# Fitting an antibody to a phage DNA-binding protein

An arginine on a target loop sat where the antibody's two chains met, touching loops from both. It belonged to a DNA-binding protein from Caudoviricetes, the tailed phages, and the binder was an antibody Fv.

Target sequence: MTMQHSTAEKRKRAERLVENLPDMLTASEVMEFFRVSRTTVGEWLKNGSLPGSMKIGRDWRIPKTDIIDLAIKMYGNTEETGEED

Starting design: VH: QVQLKESGPGLVAPSQSLSITCTVSGFSLTSYDVNWVRQPPGKGLEWLGMIEYNGNTDYNSALKSRLSISKDNSKSQVFLKMNSLHTDDTARYYCAREFDYVMDYWGQGTTLTVSS VL: DIQMTQSPASLSASVGETVTITCRASGNDTKGLAWYQQKQGKSPQLLVYYAKFLEDGVPSRFSGSGSGTQYSLKINSLQPEDFGSYYCQHSSNGLSTFGGGTKLEIK

Predicted starting complex, target first:
């Protein structure tokens, strides 16, 4: 049964999804990648879902590794018997 | 709930100074930037300046010599001061919270009339 | 500093029509482009952020577009509650600038 993938396999899949993203993202780039609202990204910044993020002046800087880790959590949490191909 | 509320003197004579206070609740001034915007009667919005979470300020270049923005994080208050008032400074003054270049919550504004 | 040219300055349209409001920035160091609606006697309210994203609760008949120096707000199928003024806002590092505004009158 291959319904669950190893952590390494989940990470490789997440890394492919973000392959063309910069090493540090803006808030708007995070919104676009995940297709979520500014309110959702604001909640993620507040609740520690993007723990490497920092505010520099008016800009948010969000490391790609946080995006990968969050994508792994979202992928793993919503995958049951899915036919991911 | 995120709220911002402006309070000011209402009526001020020309050549005097303005002081308006923006009291915020539902968020920390150490985490968000705050902008000041004014609107003369029947006219459009004019950005005055801002104060960042870390205390850095930026000002509209046309008004910079007369403006000062400061804050007290512990009192959740942001202050706008403007010197050498003219009748042209008559307007509704707003404070607004910023998230990443976007003013997402606005106060209801307070009216300043500059008149002798 | 960046100048924002917003047009038209005023616009009359009927319920059910589609209208477009435009903003042109004098430079293209855009970090943010937002659209605000201001109903008479009220504070401005955010409609669109980063040129194209709708604020939560904004009807889908509103849409924003553009990049670089040219931006548009489109309102499909105008409703009576859409009456009011609209402003674009350009932000760069350290500066923000509003367009001159568009007064939308519905007849």
């Amino acid at each position: 049964m291959t319904m669950q993938h190893s952590t390494a396999e989940k990470r490789k899949r997440a890394e492919r999804l973000v392959e063309n993203l910069p090493d540090m993202l803006t808030a708007s780039e995070v919104m676009e990648f995940f297709r979520v609202s500014r309110t959702t990204v604001g909640e993620w910044l507040k609740n520690g879902s993007l723990p490497g993020s920092m505010k520099i002046g008016r800009d948010w800087r969000i490391p790609k590794t946080d995006i990968i880790d969050l994508a792994i959590k979202m992928y793993g949490n919503t995958e049951e018997t899915g036919e991911e191909d | 709930q995120v709220q911002l509320k402006e309070s000011g003197p209402g009526l001020v004579a020309p050549s005097q100074s303005l002081s308006i206070t923006c009291t915020v609740s539902g968020f920390s001034l150490t985490s968000y930037d705050v902008n000041w915007v004014r609107q003369p009667p029947g006219k459009g919005l004019e950005w005055l300046g801002m104060i960042e979470y870390n205390g850095n300020t930026d000002y509209n270049s046309a008004l910079k010599s007369r403006l000062s923005i400061s804050k007290d994080n512990s009192k959740s208050q942001v202050f706008l001061k403007m010197n050498s008032l003219h009748t042209d400074d008559t307007a509704r003054y707003y404070c607004a919270r910023e998230f990443d270049y976007v003013m997402d919550y606005w106060g209801q504004g307070t009216t300043l009339t500059v008149s002798s | 500093d960046i100048q924002m040219t917003q047009s038209p300055a005023s616009l009359s349209a009927s319920v059910g029509e589609t209208v477009t409001i435009t903003c042109r920035a004098s430079g293209n160091d855009t970090k943010g482009l937002a659209w605000y609606q201001q109903k008479q006697g009220k504070s401005p309210q955010l409609l669109v952020y980063y040129a194209k994203f709708l604020e939560d609760g904004v009807p889908s008949r509103f849409s924003g577009s553009g990049s670089g120096t040219q931006y548009s707000l489109k309102i499909n199928s105008l409703q009576p509650e859409d009456f009011g003024s609209y402003y674009c806002q350009h932000s760069s590092n350290g500066l923000s600038t509003f367009g001159g505004g568009t007064k939308l009158e519905i007849k």

That arginine was target R58. The site also included K55 and D59 on nearby strands, and S28, M31, E32 and R38 on helices. Numbering runs sequentially along each chain, without an antibody scheme. All structures and outcomes here were computed, not measured, so real binding may differ. Each mutant was made from, and compared with, the best design so far, called the template.

## 1. Heavy-chain 104

The first mutation was D to N at heavy-chain position 104, where the CDR-H3 aspartate had formed a salt bridge with target R38. Introducing it brought a decline in predicted binding. The mutant could not be placed reliably on the target. Asparagine keeps roughly the same shape, so the missing charge was the likely cause.

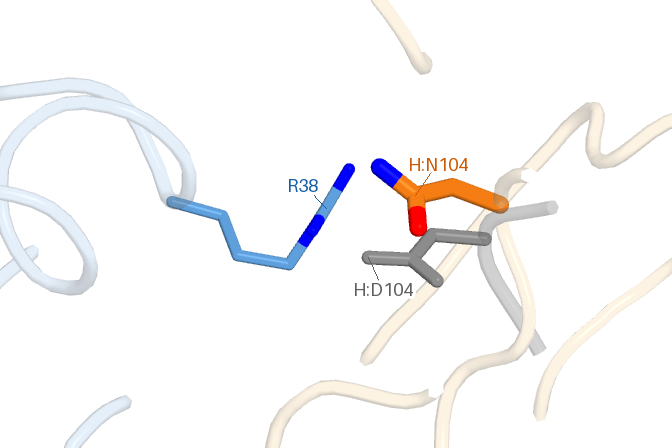
D to N at heavy-chain position 104 beside target R38, with the old side chain gray, the new one orange and the target's residues blue. The close-ups each come from a single predicted structure, whose polar contacts are dashed; the text goes by what most predictions agree on, which may be fewer bonds.

## 2. Light-chain 50 and 92

This mutant combined Y to Q at light-chain position 50 with S to T at light-chain position 92. The tyrosine had rested against target S28 and M31, and the serine's backbone had hydrogen-bonded to target R58. The consequence was stronger predicted binding, and this became the template.

The glutamine touched S28 alone, while the threonine kept the backbone bond. Heavy-chain F99 took over contact with target W60 from heavy-chain D100, which no longer sat close to target D59. Less repulsion between those acids may have helped, though neither mutation was tested alone.

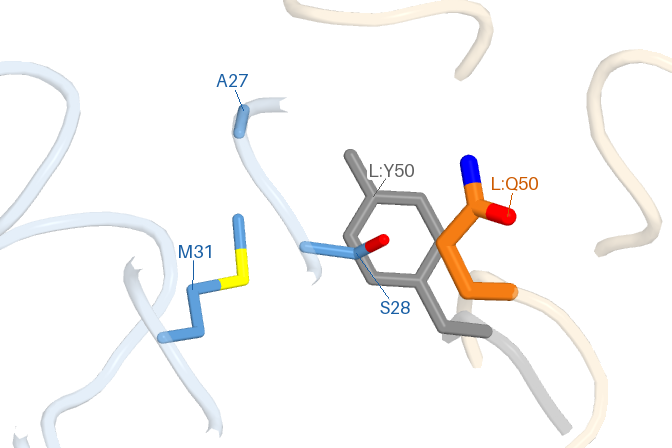
Y to Q at light-chain position 50, with target A27, S28 and M31.

## 3. Heavy-chain 53

Heavy-chain Y53, in CDR-H2, had leaned on target K55 and hydrogen-bonded to its backbone. With Y to E at position 53, the binder's predicted hold was about the same, and the template stayed. The glutamate kept the packing and traded the hydrogen bond for a salt bridge to K55, apparently an even exchange.

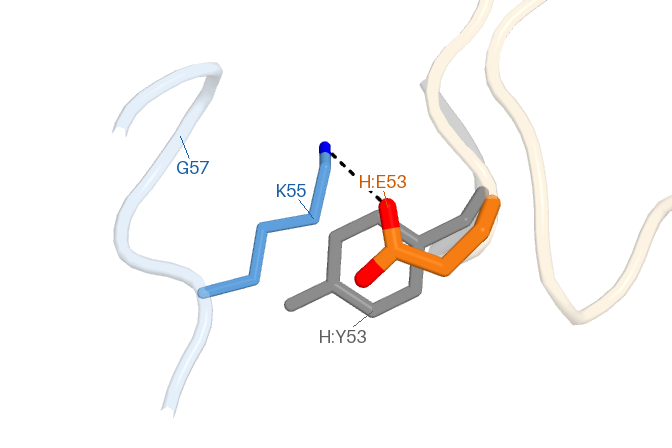
Y to E at heavy-chain position 53, with target K55 and G57.

## 4. Heavy-chain 50 and 101

Next came M to D at heavy-chain position 50 and Y to W at heavy-chain position 101. Both old residues had lain against target R58, and the tyrosine had also touched and hydrogen-bonded to target D59. The predicted change in binding was a large decrease.

The tryptophan kept the tyrosine's contacts and the aspartate added a salt bridge to R58, but light-chain T92 and L95 lost their backbone bonds to that arginine. The pair may have disturbed how R58 sat between the chains.

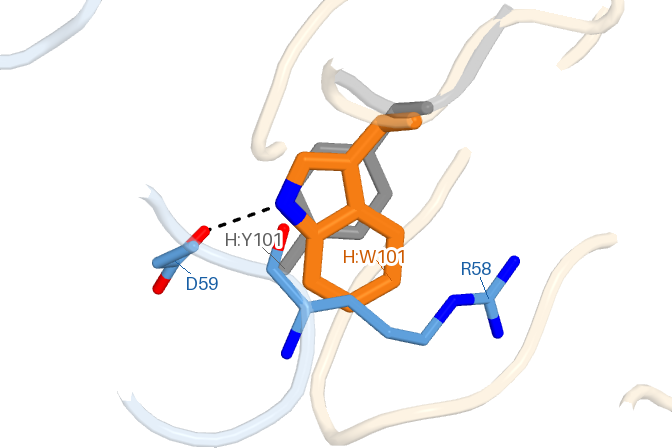
Y to W at heavy-chain position 101, with target R58 and D59.

## 5. Light-chain 53 and 91

The light chain received F to W at position 53 and S to K at position 91. The phenylalanine had touched target E32, while the serine had only grazed target R58. Next to the template, this mutant was predicted to bind far worse. Its placement was too uncertain to read contacts from. A lysine near R58 could have been repelled, or the larger ring may have fitted poorly.

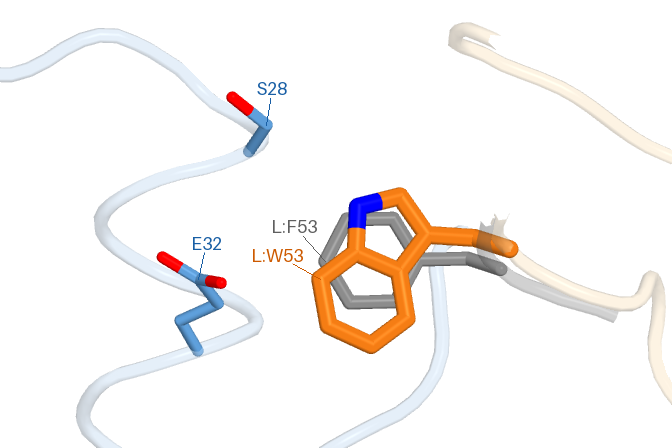
F to W at light-chain position 53, with target S28 and E32.

## 6. Heavy-chain 53 and 100

Y to V at heavy-chain position 53 was paired with D to W at heavy-chain position 100. The tyrosine had contacted target K55, and the aspartate target A27. The computed verdict on binding was unfavorable.

The tryptophan spread over target A27, S28 and M31 and hydrogen-bonded to D59, while the valine touched K55 without the backbone bond. Light-chain K31 lost its salt bridge to target D59, and light-chain F53 left target E32. These losses may have outweighed the added packing.

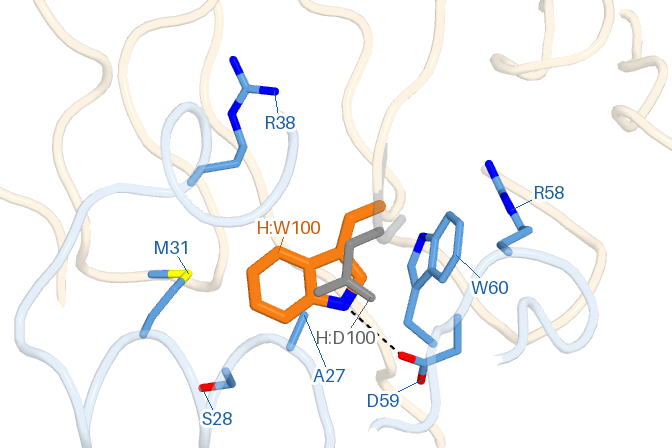
D to W at heavy-chain position 100, with target residues including A27, S28, M31 and D59.

## 7. Light-chain 55

Light-chain E55, in CDR-L2, had formed a salt bridge with target R38. Introducing E to W at position 55 gave a steep decline in predicted binding. No dependable bound arrangement emerged. Tryptophan cannot balance an arginine's charge, and its bulk may have added to the cost.

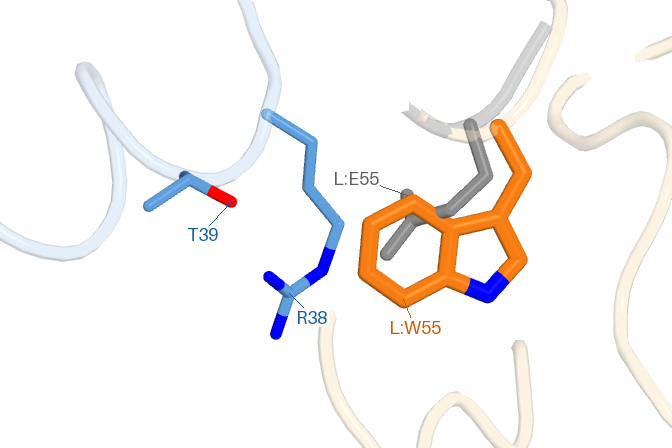
E to W at light-chain position 55, with target R38 and T39.

## 8. Light-chain 55 and 56

Here E to L at light-chain position 55 came with D to L at light-chain position 56. The glutamate had paired with target R38, and the aspartate had brushed target S37 and T39. The consequence was much weaker predicted binding, again without a trustworthy structure. Leucine is smaller than tryptophan, which pointed toward lost charge as the shared problem, although two acids went at once.

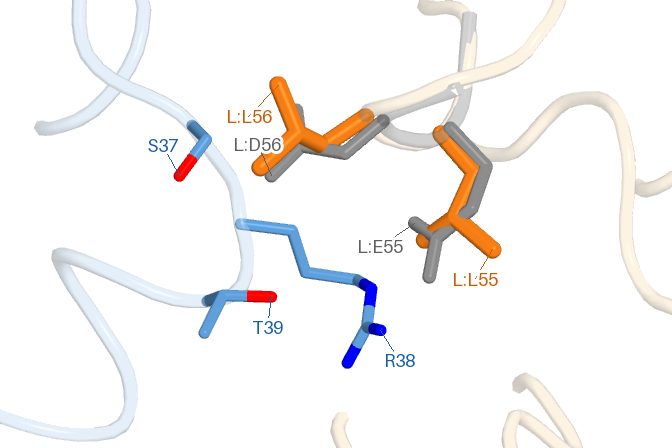
E to L at light-chain position 55 and D to L at 56, laid onto the earlier design's pose beside target S37, R38 and T39.

## 9. Heavy-chain 101 and 104

CDR-H3 received Y to S at heavy-chain position 101 and D to E at heavy-chain position 104. The tyrosine had covered target R58 and D59, and the aspartate had paired with target R38. With both mutations, the modelled hold loosened sharply.

The serine still hydrogen-bonded to D59 and the glutamate still bridged to R38, but both positions lost their packing. Light-chain K31 also lost its bridge to D59. Polar links alone apparently could not replace a close fit.

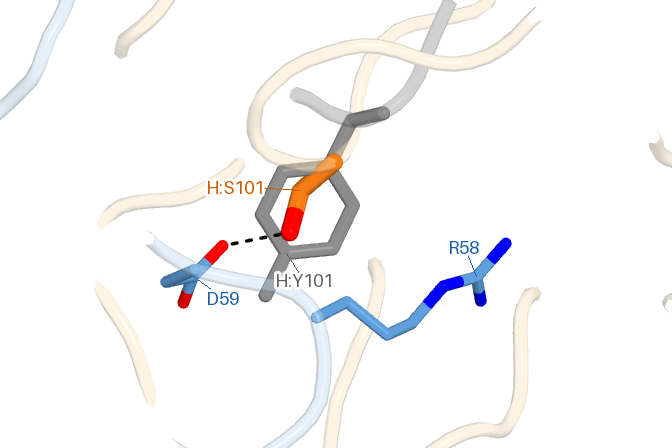
Y to S at heavy-chain position 101, with target R58 and D59.

## 10. Heavy-chain 53 and light-chain 53

This mutant joined Y to D at heavy-chain position 53 with F to R at light-chain position 53. The old rings had rested on target K55 and E32, respectively. The predicted change in binding was an increase, making this the new template.

Each new residue formed a salt bridge with the old ring's partner. The arginine also lay against target M31, and the backbone of heavy-chain S31 bonded to target K46, although light-chain T92 and L95 lost their bonds to target R58. Charge matching probably helped, but the credit belonged to the pair.

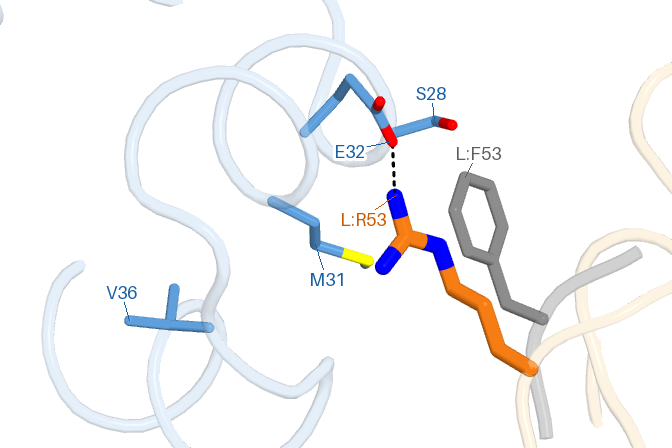
F to R at light-chain position 53, with target S28, M31, E32 and V36.

## 11. Heavy-chain 52

E to Y at heavy-chain position 52 replaced a CDR-H2 glutamate that had touched target G57. Compared with the template, the mutant was predicted to bind better, and it was carried forward.

The tyrosine reached both G57 and R58 on the target. Light-chain T92 regained its bond to R58, and light-chain N93 bonded to the backbone of target I56. Glycine leaves the backbone exposed, so a flat ring plausibly settled there and steadied the loop.

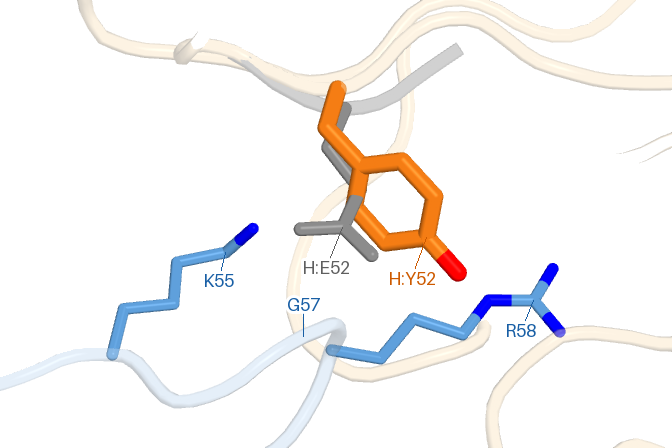
E to Y at heavy-chain position 52, with target K55, G57 and R58.

## 12. Light-chain 31

K to N at light-chain position 31 replaced a CDR-L1 lysine that had formed a salt bridge with target D59. The predicted binding verdict was neutral, and the template was kept. The asparagine found no lasting partner, and heavy-chain S31 lost touch with target K46, suggesting that these contacts contributed little.

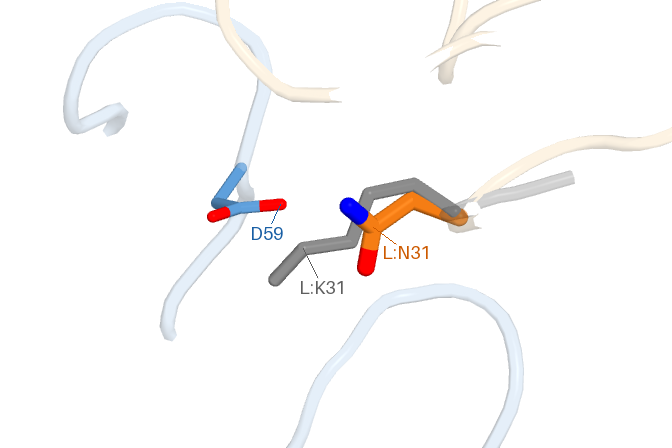
K to N at light-chain position 31, with target D59.

## 13. Heavy-chain 98 and light-chain 93

E to I at heavy-chain position 98 accompanied N to G at light-chain position 93. The glutamate had made a salt bridge with target R58, and the asparagine had hydrogen-bonded to target D59 and the backbone of I56 and R58. Introducing both produced a large decline in expected binding. The isoleucine made no consistent contact and the glycine hardly reached R58, so the loop had probably lost important polar partners.

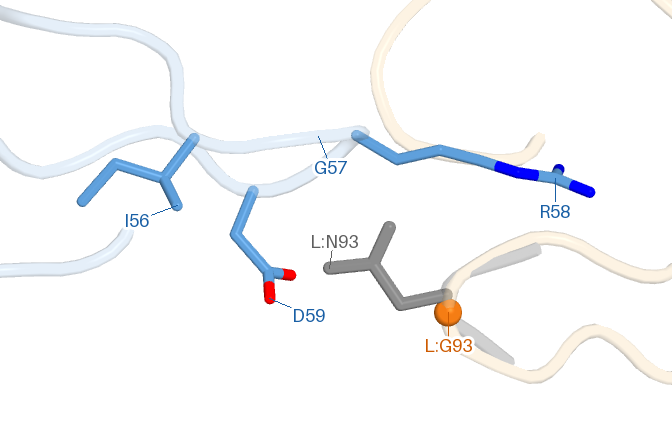
N to G at light-chain position 93, with target I56, G57, R58 and D59.

## 14. Light-chain 95

L to S at light-chain position 95 altered a CDR-L3 residue whose backbone had bonded to target R58. The result was roughly preserved binding in the prediction, with no change of template. Light-chain N93 lost some hydrogen bonds, but the serine kept the backbone bond, which likely explained the tolerance for a different side chain.

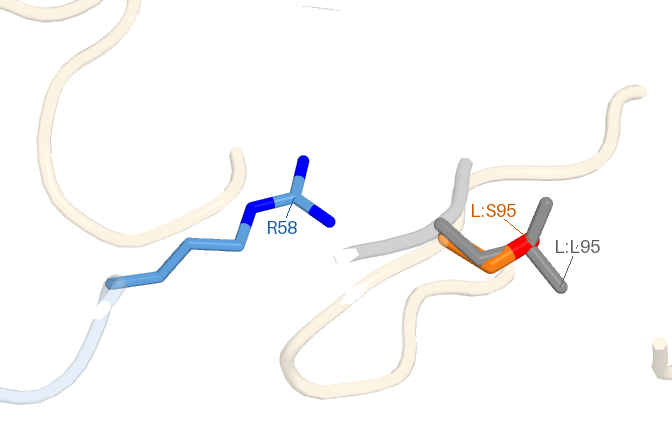
L to S at light-chain position 95, with target R58.

## 15. Light-chain 55

E to D at light-chain position 55 shortened the side chain that had paired with target R38. The computed hold was essentially unchanged, and the template kept its glutamate. The aspartate maintained the salt bridge. Alongside the tryptophan and leucine mutants, this suggested that charge mattered more here than length.

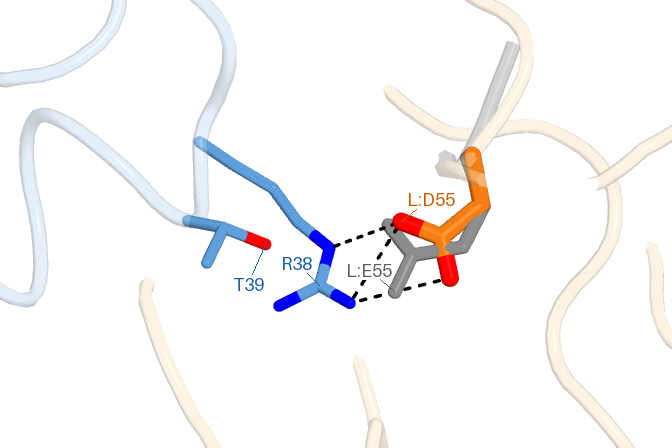
E to D at light-chain position 55, with target R38 and T39.

## 16. Heavy-chain 98 and light-chain 49

E to V at heavy-chain position 98 came with Y to D at light-chain position 49. The glutamate had paired with target R58, while the framework tyrosine had pressed against target R38 and bonded to its backbone. The change in predicted binding was a steep decrease.

The aspartate bridged to R38 and bonded to target S28, but the valine scarcely met R58, and heavy-chain S31 and Y32 lost target K46. As in mutant 13, removing R58's acidic partner was a plausible cause, though never isolated.

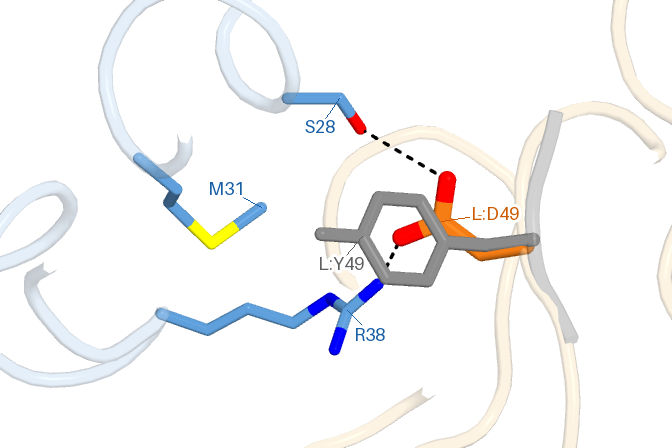
Y to D at light-chain position 49, with the old binder laid onto the new pose beside target S28, M31 and R38.

## 17. Heavy-chain 52 and 53

The heavy chain received Y to D at position 52 and D to S at position 53. The tyrosine had covered target G57 and R58, and the aspartate had bridged to target K55. Against the template, this mutant was predicted to bind worse. The new aspartate reached only G57, the serine touched K55 without a charge to offer, and contacts with target K46 disappeared. Any of these losses could have contributed.

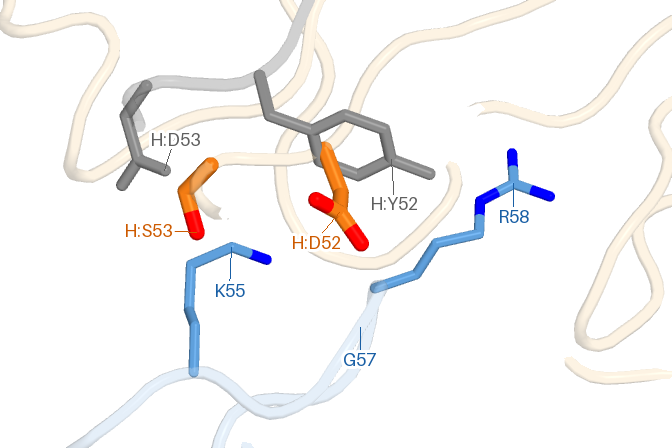
Y to D at heavy-chain position 52 and D to S at 53, with target K55, G57 and R58.

## What this target wants

The best design was mutant 11, predicted to bind far better than the start, with a confidently modelled interface. Its mutations gave it heavy-chain Y52 and D53 and light-chain Q50, R53 and T92.

Final design: VH: QVQLKESGPGLVAPSQSLSITCTVSGFSLTSYDVNWVRQPPGKGLEWLGMIYDNGNTDYNSALKSRLSISKDNSKSQVFLKMNSLHTDDTARYYCAREFDYVMDYWGQGTTLTVSS VL: DIQMTQSPASLSASVGETVTITCRASGNDTKGLAWYQQKQGKSPQLLVYQAKRLEDGVPSRFSGSGSGTQYSLKINSLQPEDFGSYYCQHSTNGLSTFGGGTKLEIK

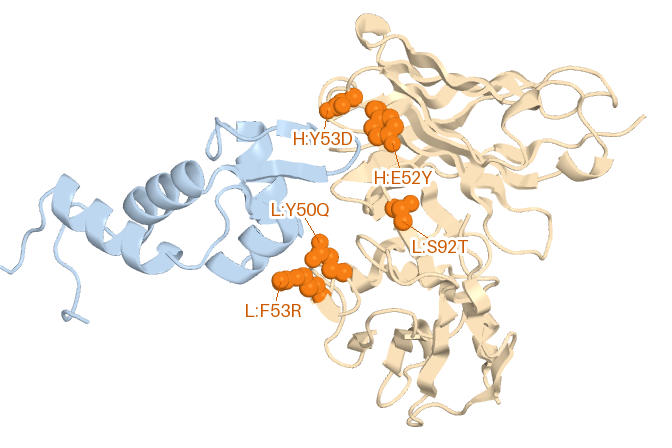
The whole final complex, with the target pale blue, the binder pale orange and side chains that differ from the start as orange spheres.

The predictions favored surrounding both target arginines with acids and close packing. For R58, that meant an acid at heavy-chain 98, tyrosines at heavy-chain 52 and 101, methionine at heavy-chain 50 and hydrogen bonds from CDR-L3. For R38, it meant aspartate at heavy-chain 104 and either acid at light-chain 55, with heavy-chain F99 and light-chain Y49 supplying rings. Target K55 and E32 were best served by opposite charges introduced together, heavy-chain D53 and light-chain R53. Light-chain positions 31 and 95 each tolerated a smaller polar residue.

The predictions argued against removing the acids that met either arginine, and every mutant that added a tryptophan fared worse, though most carried a second mutation. They also gave no reward for a new salt bridge when the existing contacts around R58 were lost along with it.